Substitutions in a minibinder modelled against a 2-hydroxyacid dehydrogenase family protein

The starting design was a helical minibinder of 94 residues that lay against its target mainly through its second and third helices. The target was a D-isomer specific 2-hydroxyacid dehydrogenase catalytic domain-containing protein, possibly represented by a single domain. All structures, and the effects of all sequence changes, were computed rather than measured.

Target sequence: MTKILANDGISNSGIAALETAGFEVLTTKVAQEQLTNFINENNIRALLVRSATKVPKEVINACPNLKLIGRGGVGMDNIDVAYAKEKGLYVINTPAASSESVAELVFAHLFSGVR

Starting design: GLLQKLRAVIRLMERILERAGELSPEEIWDMLLAVLLLAIDAVEEYREREEELDEEEEEEYEELREEVIEVFRRVVEAFLEQRRRRRRRRRHHH

Here is the predicted structure of the unmutated complex.
């Protein structure tokens, strides 16, 4: 069962949707210095954050089984987005008015490479 | 199975659309994250098994993929509409 860590909180509607989709959602608040150990020990496939949790290249390198980083909110300063994408991770943020095209592009990109 | 995952993606998005008027933009986005994660699972399975699909499965996959994209556009529109409503409510005309 694919495990997801929502380290900076997630709405009850989000938890219900993830569980309906067949995911196990962990909502433990993991300290920054323990993040890589927790991710690896629990085989976390997706990390959901907001602004408080940092995801620099050191975390990305230390977590080889991590496939997706999702951020609630518009900013992504806490995530090394370019590095994550270079390493093959999906990186997704909450759309703002200027970023609704970004969400559509990410989804279209996700499906455009499937043959 | 793969096709069942794509149908589940569509069903989740339809649930978002059905409830959009009562959900905050943050709730819609959190639910959309579940949609995207399940869609990623489906895409990864397709890439692993595409040579094993017969013509009927491949055709149904393509139809479902197109439907996923179409419904996704509607979910984004719903998200933006709820954000506009939230902005109006926070401004509170006096």
């Amino acid at each position: 069962m694919t495990k997801i860590l929502a380290n900076d909180g997630i709405s009850n509607s989000g938890i219900a949707a993830l569980e309906t989709a067949g995911f196990e959602v962990l909502t433990t608040k993991v300290a920054q210095e323990q993040l890589t150990n927790f991710i690896n020990e629990n085989n976390i496939r997706a990390l959901l954050v907001r602004s408080a949790t940092k995801v620099p290249k050191e975390v990305i390198n230390a977590c080889p089984n991590l496939k997706l980083i999702g951020r609630g909110g518009v900013g992504m300063d806490n995530i090394d987005v370019a590095y994550a994408k270079e390493k093959g991770l999906y990186v997704i943020n909450t759309p703002a008015a200027s970023s609704e095209s970004v969400a559509e592009l990410v989804f279209a990109h996700l499906f455009s490479g499937v043959r | 199975g793969l096709l069942q995952k794509l149908r589940a993606v569509i069903r989740l998005m339809e649930r978002i659309l059905e409830r959009a008027g009562e959900l905050s933009p943050e709730e819609i986005w959190d639910m959309l994250l579940a949609v995207l994660l399940l869609a990623i699972d489906a895409v990864e399975e397709y890439r692993e098994r595409e040579e094993e699909l017969d013509e009927e499965e491949e055709e149904e996959y393509e139809e479902l993929r197109e439907e996923v994209i179409e419904v996704f556009r509607r979910v984004v529109e719903a998200f933006l509409e709820q954000r506009r409503r939230r902005r109006r409510r926070r401004r509170h005309h006096h």

The binder's second helix covered a largely hydrophobic surface, placing L33 on target L48, L36 on target I92 and F107, and L37 among target I4, F23, A46 and L68. Early in that helix, binder E27 hydrogen-bonded to target S13, while binder D30 hydrogen-bonded to target S11 and formed a salt bridge with target R50. The third helix ran from binder R65, on target F111, to binder R83, at the backbone of target P95. Each candidate introduced binder substitutions into the running best and was compared with it.

The first candidate carried L32M, and predicted affinity rose. Neither leucine nor methionine at this second-helix position kept a steady contact with the target, so the contacts did not explain the gain. L32M was carried forward.

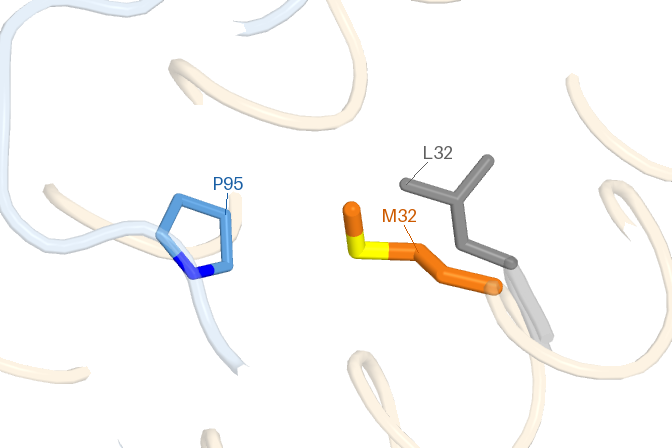
L32M is shown near target P95, with the old side chain in gray, the new one in orange and the target in blue. Throughout, dashed lines are the polar contacts of just the one model drawn; only those that persist from model to model count as bonds in the text.

Combining D30E, R65K and E77R was predicted to weaken binding greatly. The longer glutamate at binder position 30 kept the hydrogen bonds to target S11 but lost the salt bridge with target R50. In the third helix, K65 rested on target F111 as arginine had, and position 77 had no lasting contact in either form. Binder W29 also lost its hydrogen bond to target T94. A misplaced carboxylate was a plausible cause, although the substitutions were not separated, and the candidate was dropped.

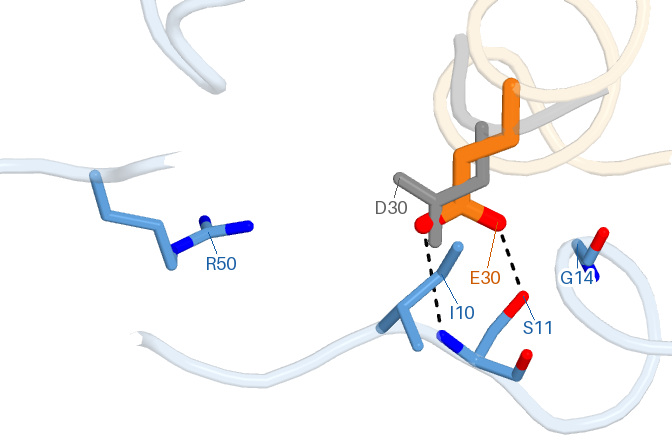
D30E is shown with target I10, S11, G14 and R50.

With M31Q, the modelled interface deteriorated. Like methionine, glutamine lay against target S13 and A17, and it added a hydrogen bond to S13. Binder E27, one helical turn away, lost its own hold on that serine. The new bond therefore seemed to replace an existing one while putting a polar amide beside a nonpolar alanine. M31 was retained.

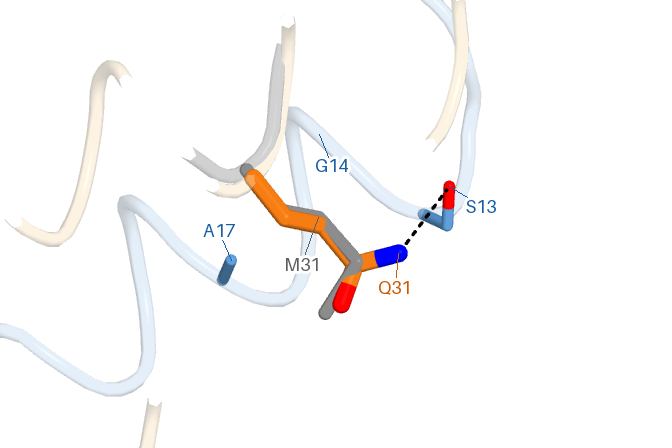
M31Q is shown with target S13, G14 and A17.

Predicted affinity fell sharply when D30A, L36I and L37F were introduced together. The binder could no longer be placed reliably, so its new contacts were unknown. Alanine could not have reproduced the aspartate's bonds to target S11 and R50, and phenylalanine may have crowded the site that binder L37 filled among target I4, F23 and L68. No single substitution could be blamed, and the set was discarded.

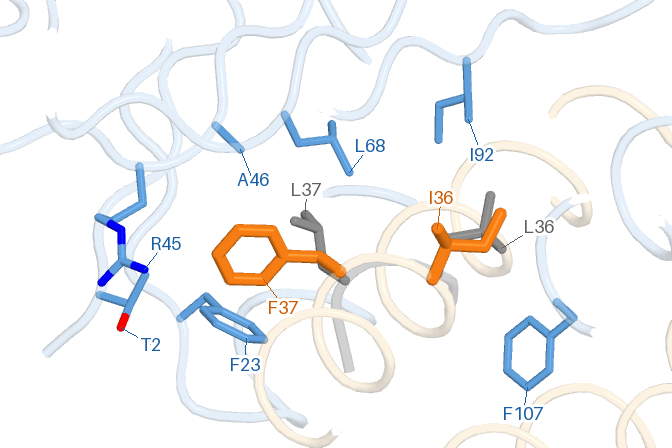
L37F and L36I are shown with target residues including F23, A46, L68, I92 and F107.

M31I alone was predicted to weaken binding severely, and it left the binder's position uncertain. Isoleucine is hydrophobic but branches close to the backbone. Taken with the glutamine result, this suggested that the surface at target S13 and A17 suited a side chain that was both flexible and nonpolar. Methionine again stayed.

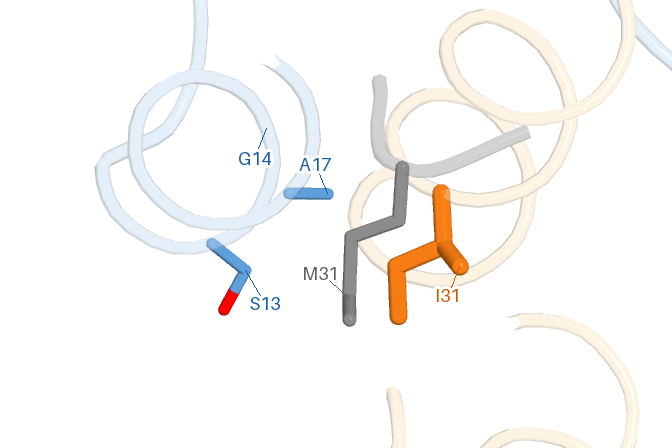
M31I is shown with target S13, G14 and A17.

The next candidate combined E27R, R47V and R83W, and the modelled interface deteriorated markedly, with no dependable bound arrangement. In the running best, binder E27 had hydrogen-bonded to target S13, and binder R47 and R83 to the backbones of target L110 and P95, respectively. Changing all of these polar side chains may have removed bonds that positioned the helices. None of the substitutions was kept.

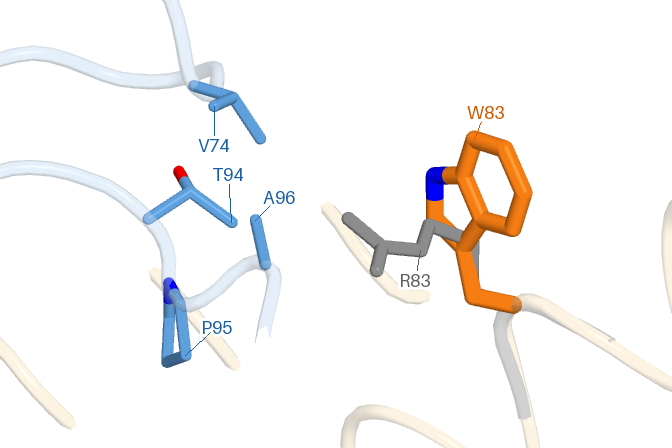
R83W is shown with target V74, T94, P95 and A96, the variant laid onto the earlier design's pose.

E27R by itself produced a large fall in predicted affinity. Arginine only grazed target S13, where glutamate had hydrogen-bonded, and the binder shifted, its D30 leaving target I10 and bonding to target S13 and G14. A long, positive side chain thus appeared to unsettle this polar end of the interface, and could have been enough to account for the preceding result. E27 was retained.

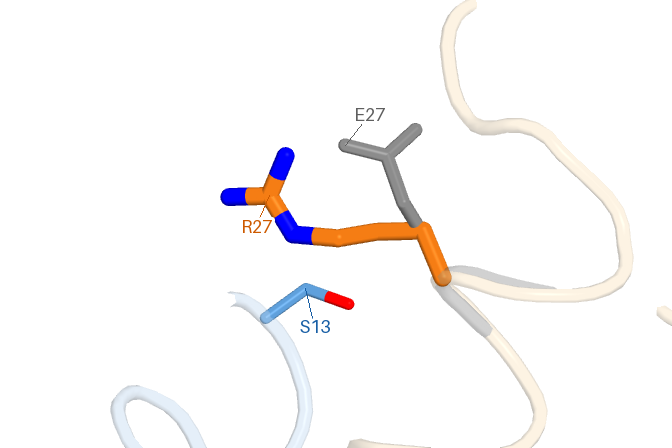
E27R is shown with target S13, the old binder laid onto the new pose.

L33V was predicted to strengthen binding. The smaller valine preserved the second helix's contact with target L48. Elsewhere, binder E44 gained a salt bridge with target K67 and binder L80 reached target S99, while binder W29 lost its hydrogen bond to target T94. The benefit may have come from a subtle resettling of the helices. L33V joined L32M in the running best.

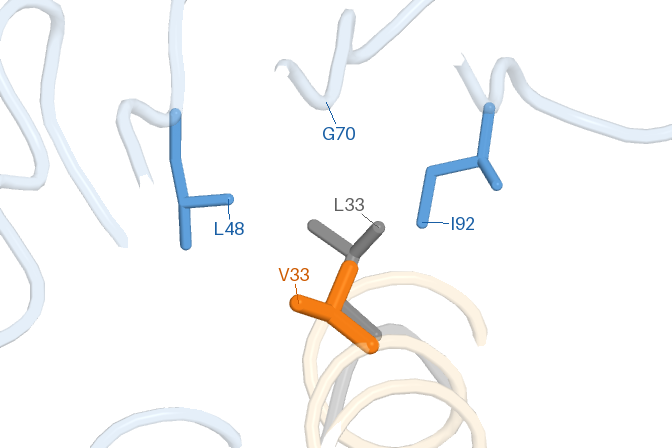
L33V is shown with target L48, G70 and I92.

R65V left predicted affinity essentially unchanged. Arginine had rested on target F111, whereas the short valine only brushed target V114. This third-helix contact with F111 therefore seemed dispensable. The running best stayed as it was.

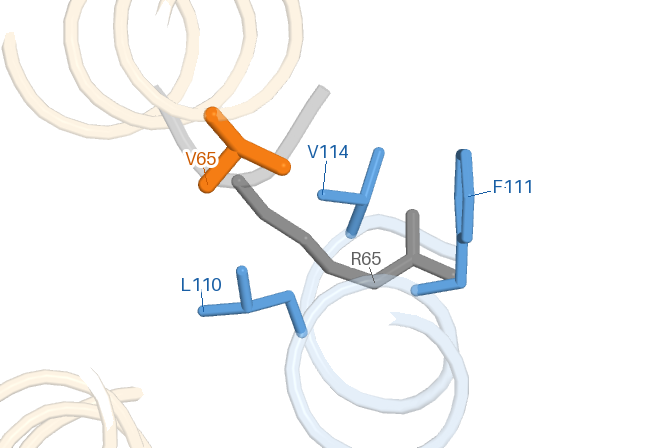
R65V is shown with target L110, F111 and V114.

After F72A, the modelled interface deteriorated severely. The phenylalanine had extended from the third helix onto target A103 and F107, but alanine scarcely reached A103. Binder V68 also lost contact with target F111, and binder R73 lost a salt bridge with target E104. The ring probably both covered a hydrophobic patch and kept neighbouring residues in place, and it was retained.

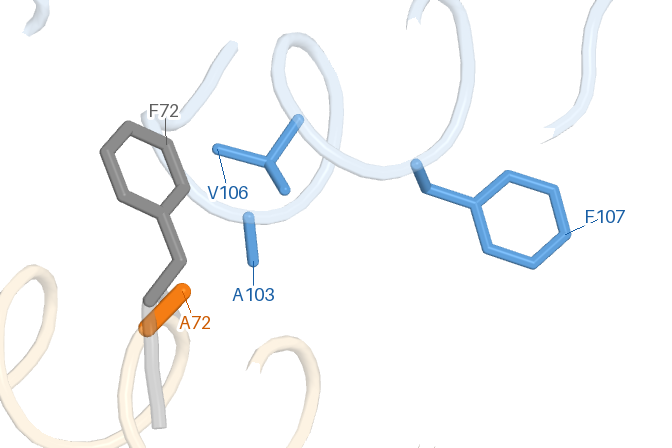
F72A is shown with target A103, V106 and F107.

R65Q made no appreciable difference to predicted binding. Glutamine lay on target F111 as arginine had, which suggested, in agreement with the valine result, that a positive charge was unnecessary here. It was not adopted.

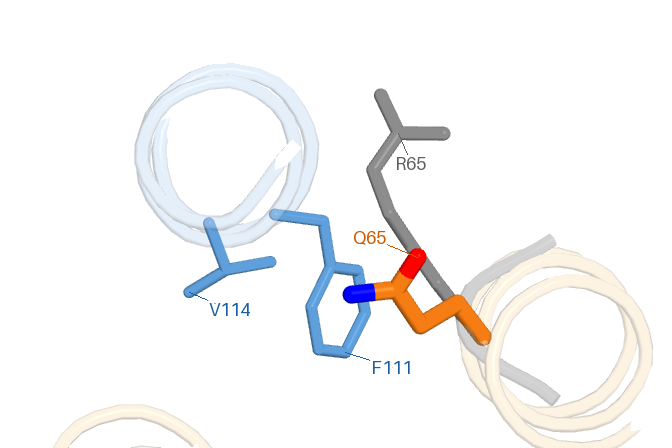
R65Q is shown with target F111 and V114.

Together, V43R, E50Y and R65I lowered predicted affinity. Binder V43 had sat against target L110 and F111. Arginine stayed on L110 and hydrogen-bonded to its backbone and to target Y90, but gave up F111. Binder Y50 made only glancing contact with target R115, and binder I65 remained on F111. The salt bridge from binder E44 to target K67 disappeared, as did the contact of binder V68 with F111. The new hydrogen bonds apparently did not repay these losses, though no substitution was isolated, and the candidate was set aside.

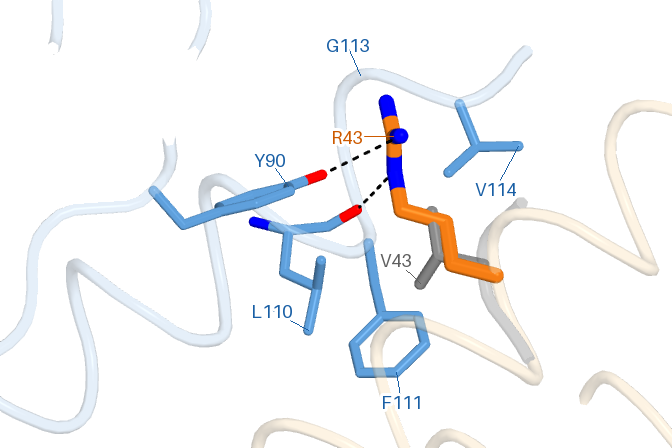
V43R is shown with target Y90, L110, F111, G113 and V114.

With V33F, predicted affinity held about level. The ring kept the contact with target L48 and extended to target G70 and R71, without evident benefit. Because valine had outperformed leucine and phenylalanine roughly matched valine, size alone did not explain the preferences at this position. V33 stayed in the running best.

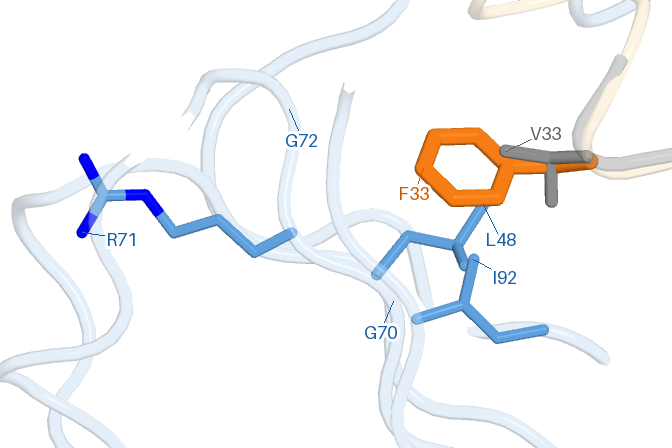
V33F is shown with target L48, G70, R71, G72 and I92.

A candidate bearing D30E, A34I and F79V was predicted to bind far more weakly. Binder E30 again lacked the salt bridge with target R50. Binder I34 added target A21 to the alanine's contacts with target A17 and L18, while binder V79 lost the phenylalanine's contact with target P95. The binder shifted, and its E27 parted from target S13. Extra bulk at positions 30 and 34 may have displaced the second helix, but the loss of the ring could also have contributed. The candidate was rejected.

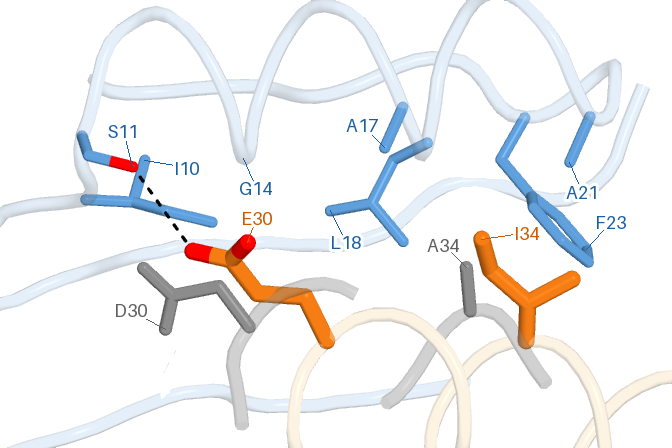
D30E and A34I are shown with target residues including S11, G14, A17, L18 and A21.

Predicted affinity dropped steeply with L23I, E27M and R47Q. Binder M27 still touched target S13 but without the hydrogen bond, and binder D30 lost its links to target R50 and the backbone of target S11. Binder positions 23, in a loop, and 47, in the second helix, had been marginal contacts to begin with. Position 27 was thus the likeliest cause, given the E27R result, although this remained an inference. The running best was unchanged.

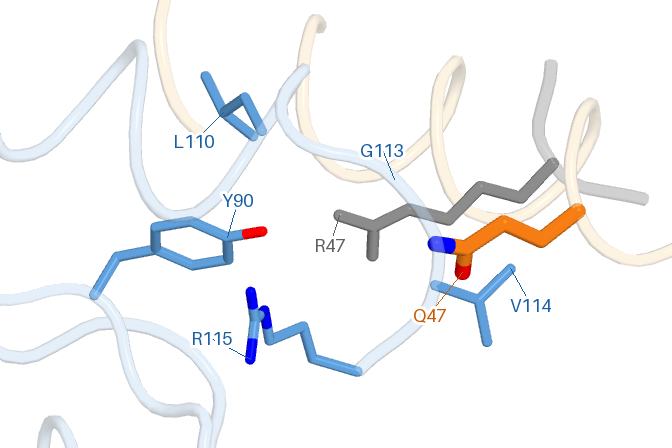
R47Q is shown with target Y90, L110, G113, V114 and R115.

R83L was predicted to weaken binding. From the third helix, arginine had hydrogen-bonded to the backbone of target P95 and A96, whereas leucine only skimmed P95. This loop backbone seemed to favor a long hydrogen-bond donor over a hydrocarbon side chain, and R83 was kept.

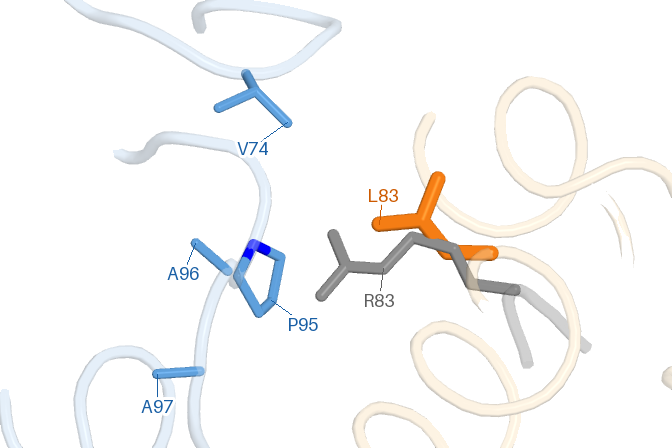
R83L is shown with target V74, P95, A96 and A97.

When E26M, L36I and R65K were combined, the modelled interface improved. Binder E26 had made no persistent contact, but methionine reached from the second helix to target R50 and G72. Binder I36 kept target I92 while releasing target F107, and binder K65 stayed on target F111. Binder W29 gained contacts with target R71 and G72, and binder M32 with target P95, although binder E27 lost its hydrogen bond to target S13. Broader packing around M26 and W29 was a plausible source of the gain, but no substitution could be credited alone. All three were carried forward.

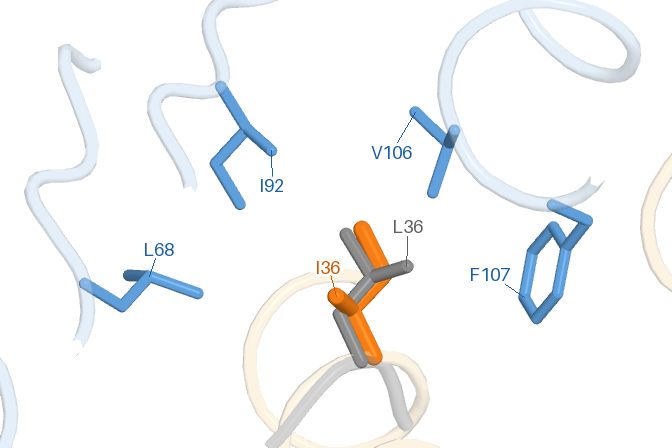
L36I is shown with target L68, I92, V106 and F107.

That candidate was the best design overall, differing from the start by E26M, L32M, L33V, L36I and R65K. Its predicted binding was far stronger than that of the starting design, and its interface was modelled with confidence.

Final design: GLLQKLRAVIRLMERILERAGELSPMEIWDMMVAVILLAIDAVEEYREREEELDEEEEEEYEELKEEVIEVFRRVVEAFLEQRRRRRRRRRHHH

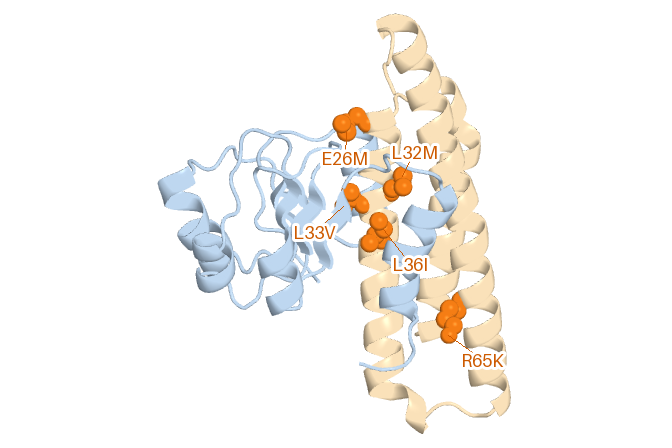
The whole final complex is shown with the target in pale blue, the binder in pale orange and the side chains that differ from the start as orange spheres.

Overall, the predictions favored a binder with a broad hydrophobic face and precisely placed polar residues at its edges. On the second helix, that face comprised W29 against target R71, G72 and I92 to P95, a flexible M31 at target S13 and A17, valine or phenylalanine at position 33 on target L48, and aliphatic side chains at positions 34, 36, 37, 40 and 43. Methionine was favored at binder position 32 and, as part of a combination, at 26. On the third helix, the predictions supported the large ring of F72 over target A103 and F107, whereas binder position 65 tolerated charged, polar and nonpolar residues.

At the edges, the predictions favored binder D30 beside target S11 and R50, arginine at binder position 83 and glutamate at binder position 27, although the latter two were not among the final design's steady contacts. They argued directly against arginine at binder position 27, glutamine or isoleucine at 31, alanine at 72 and leucine at 83. Less certainly, because these appeared only in combinations, they also disfavored replacing binder D30, enlarging A34 or L37, shrinking F79 and putting a charge in place of V43.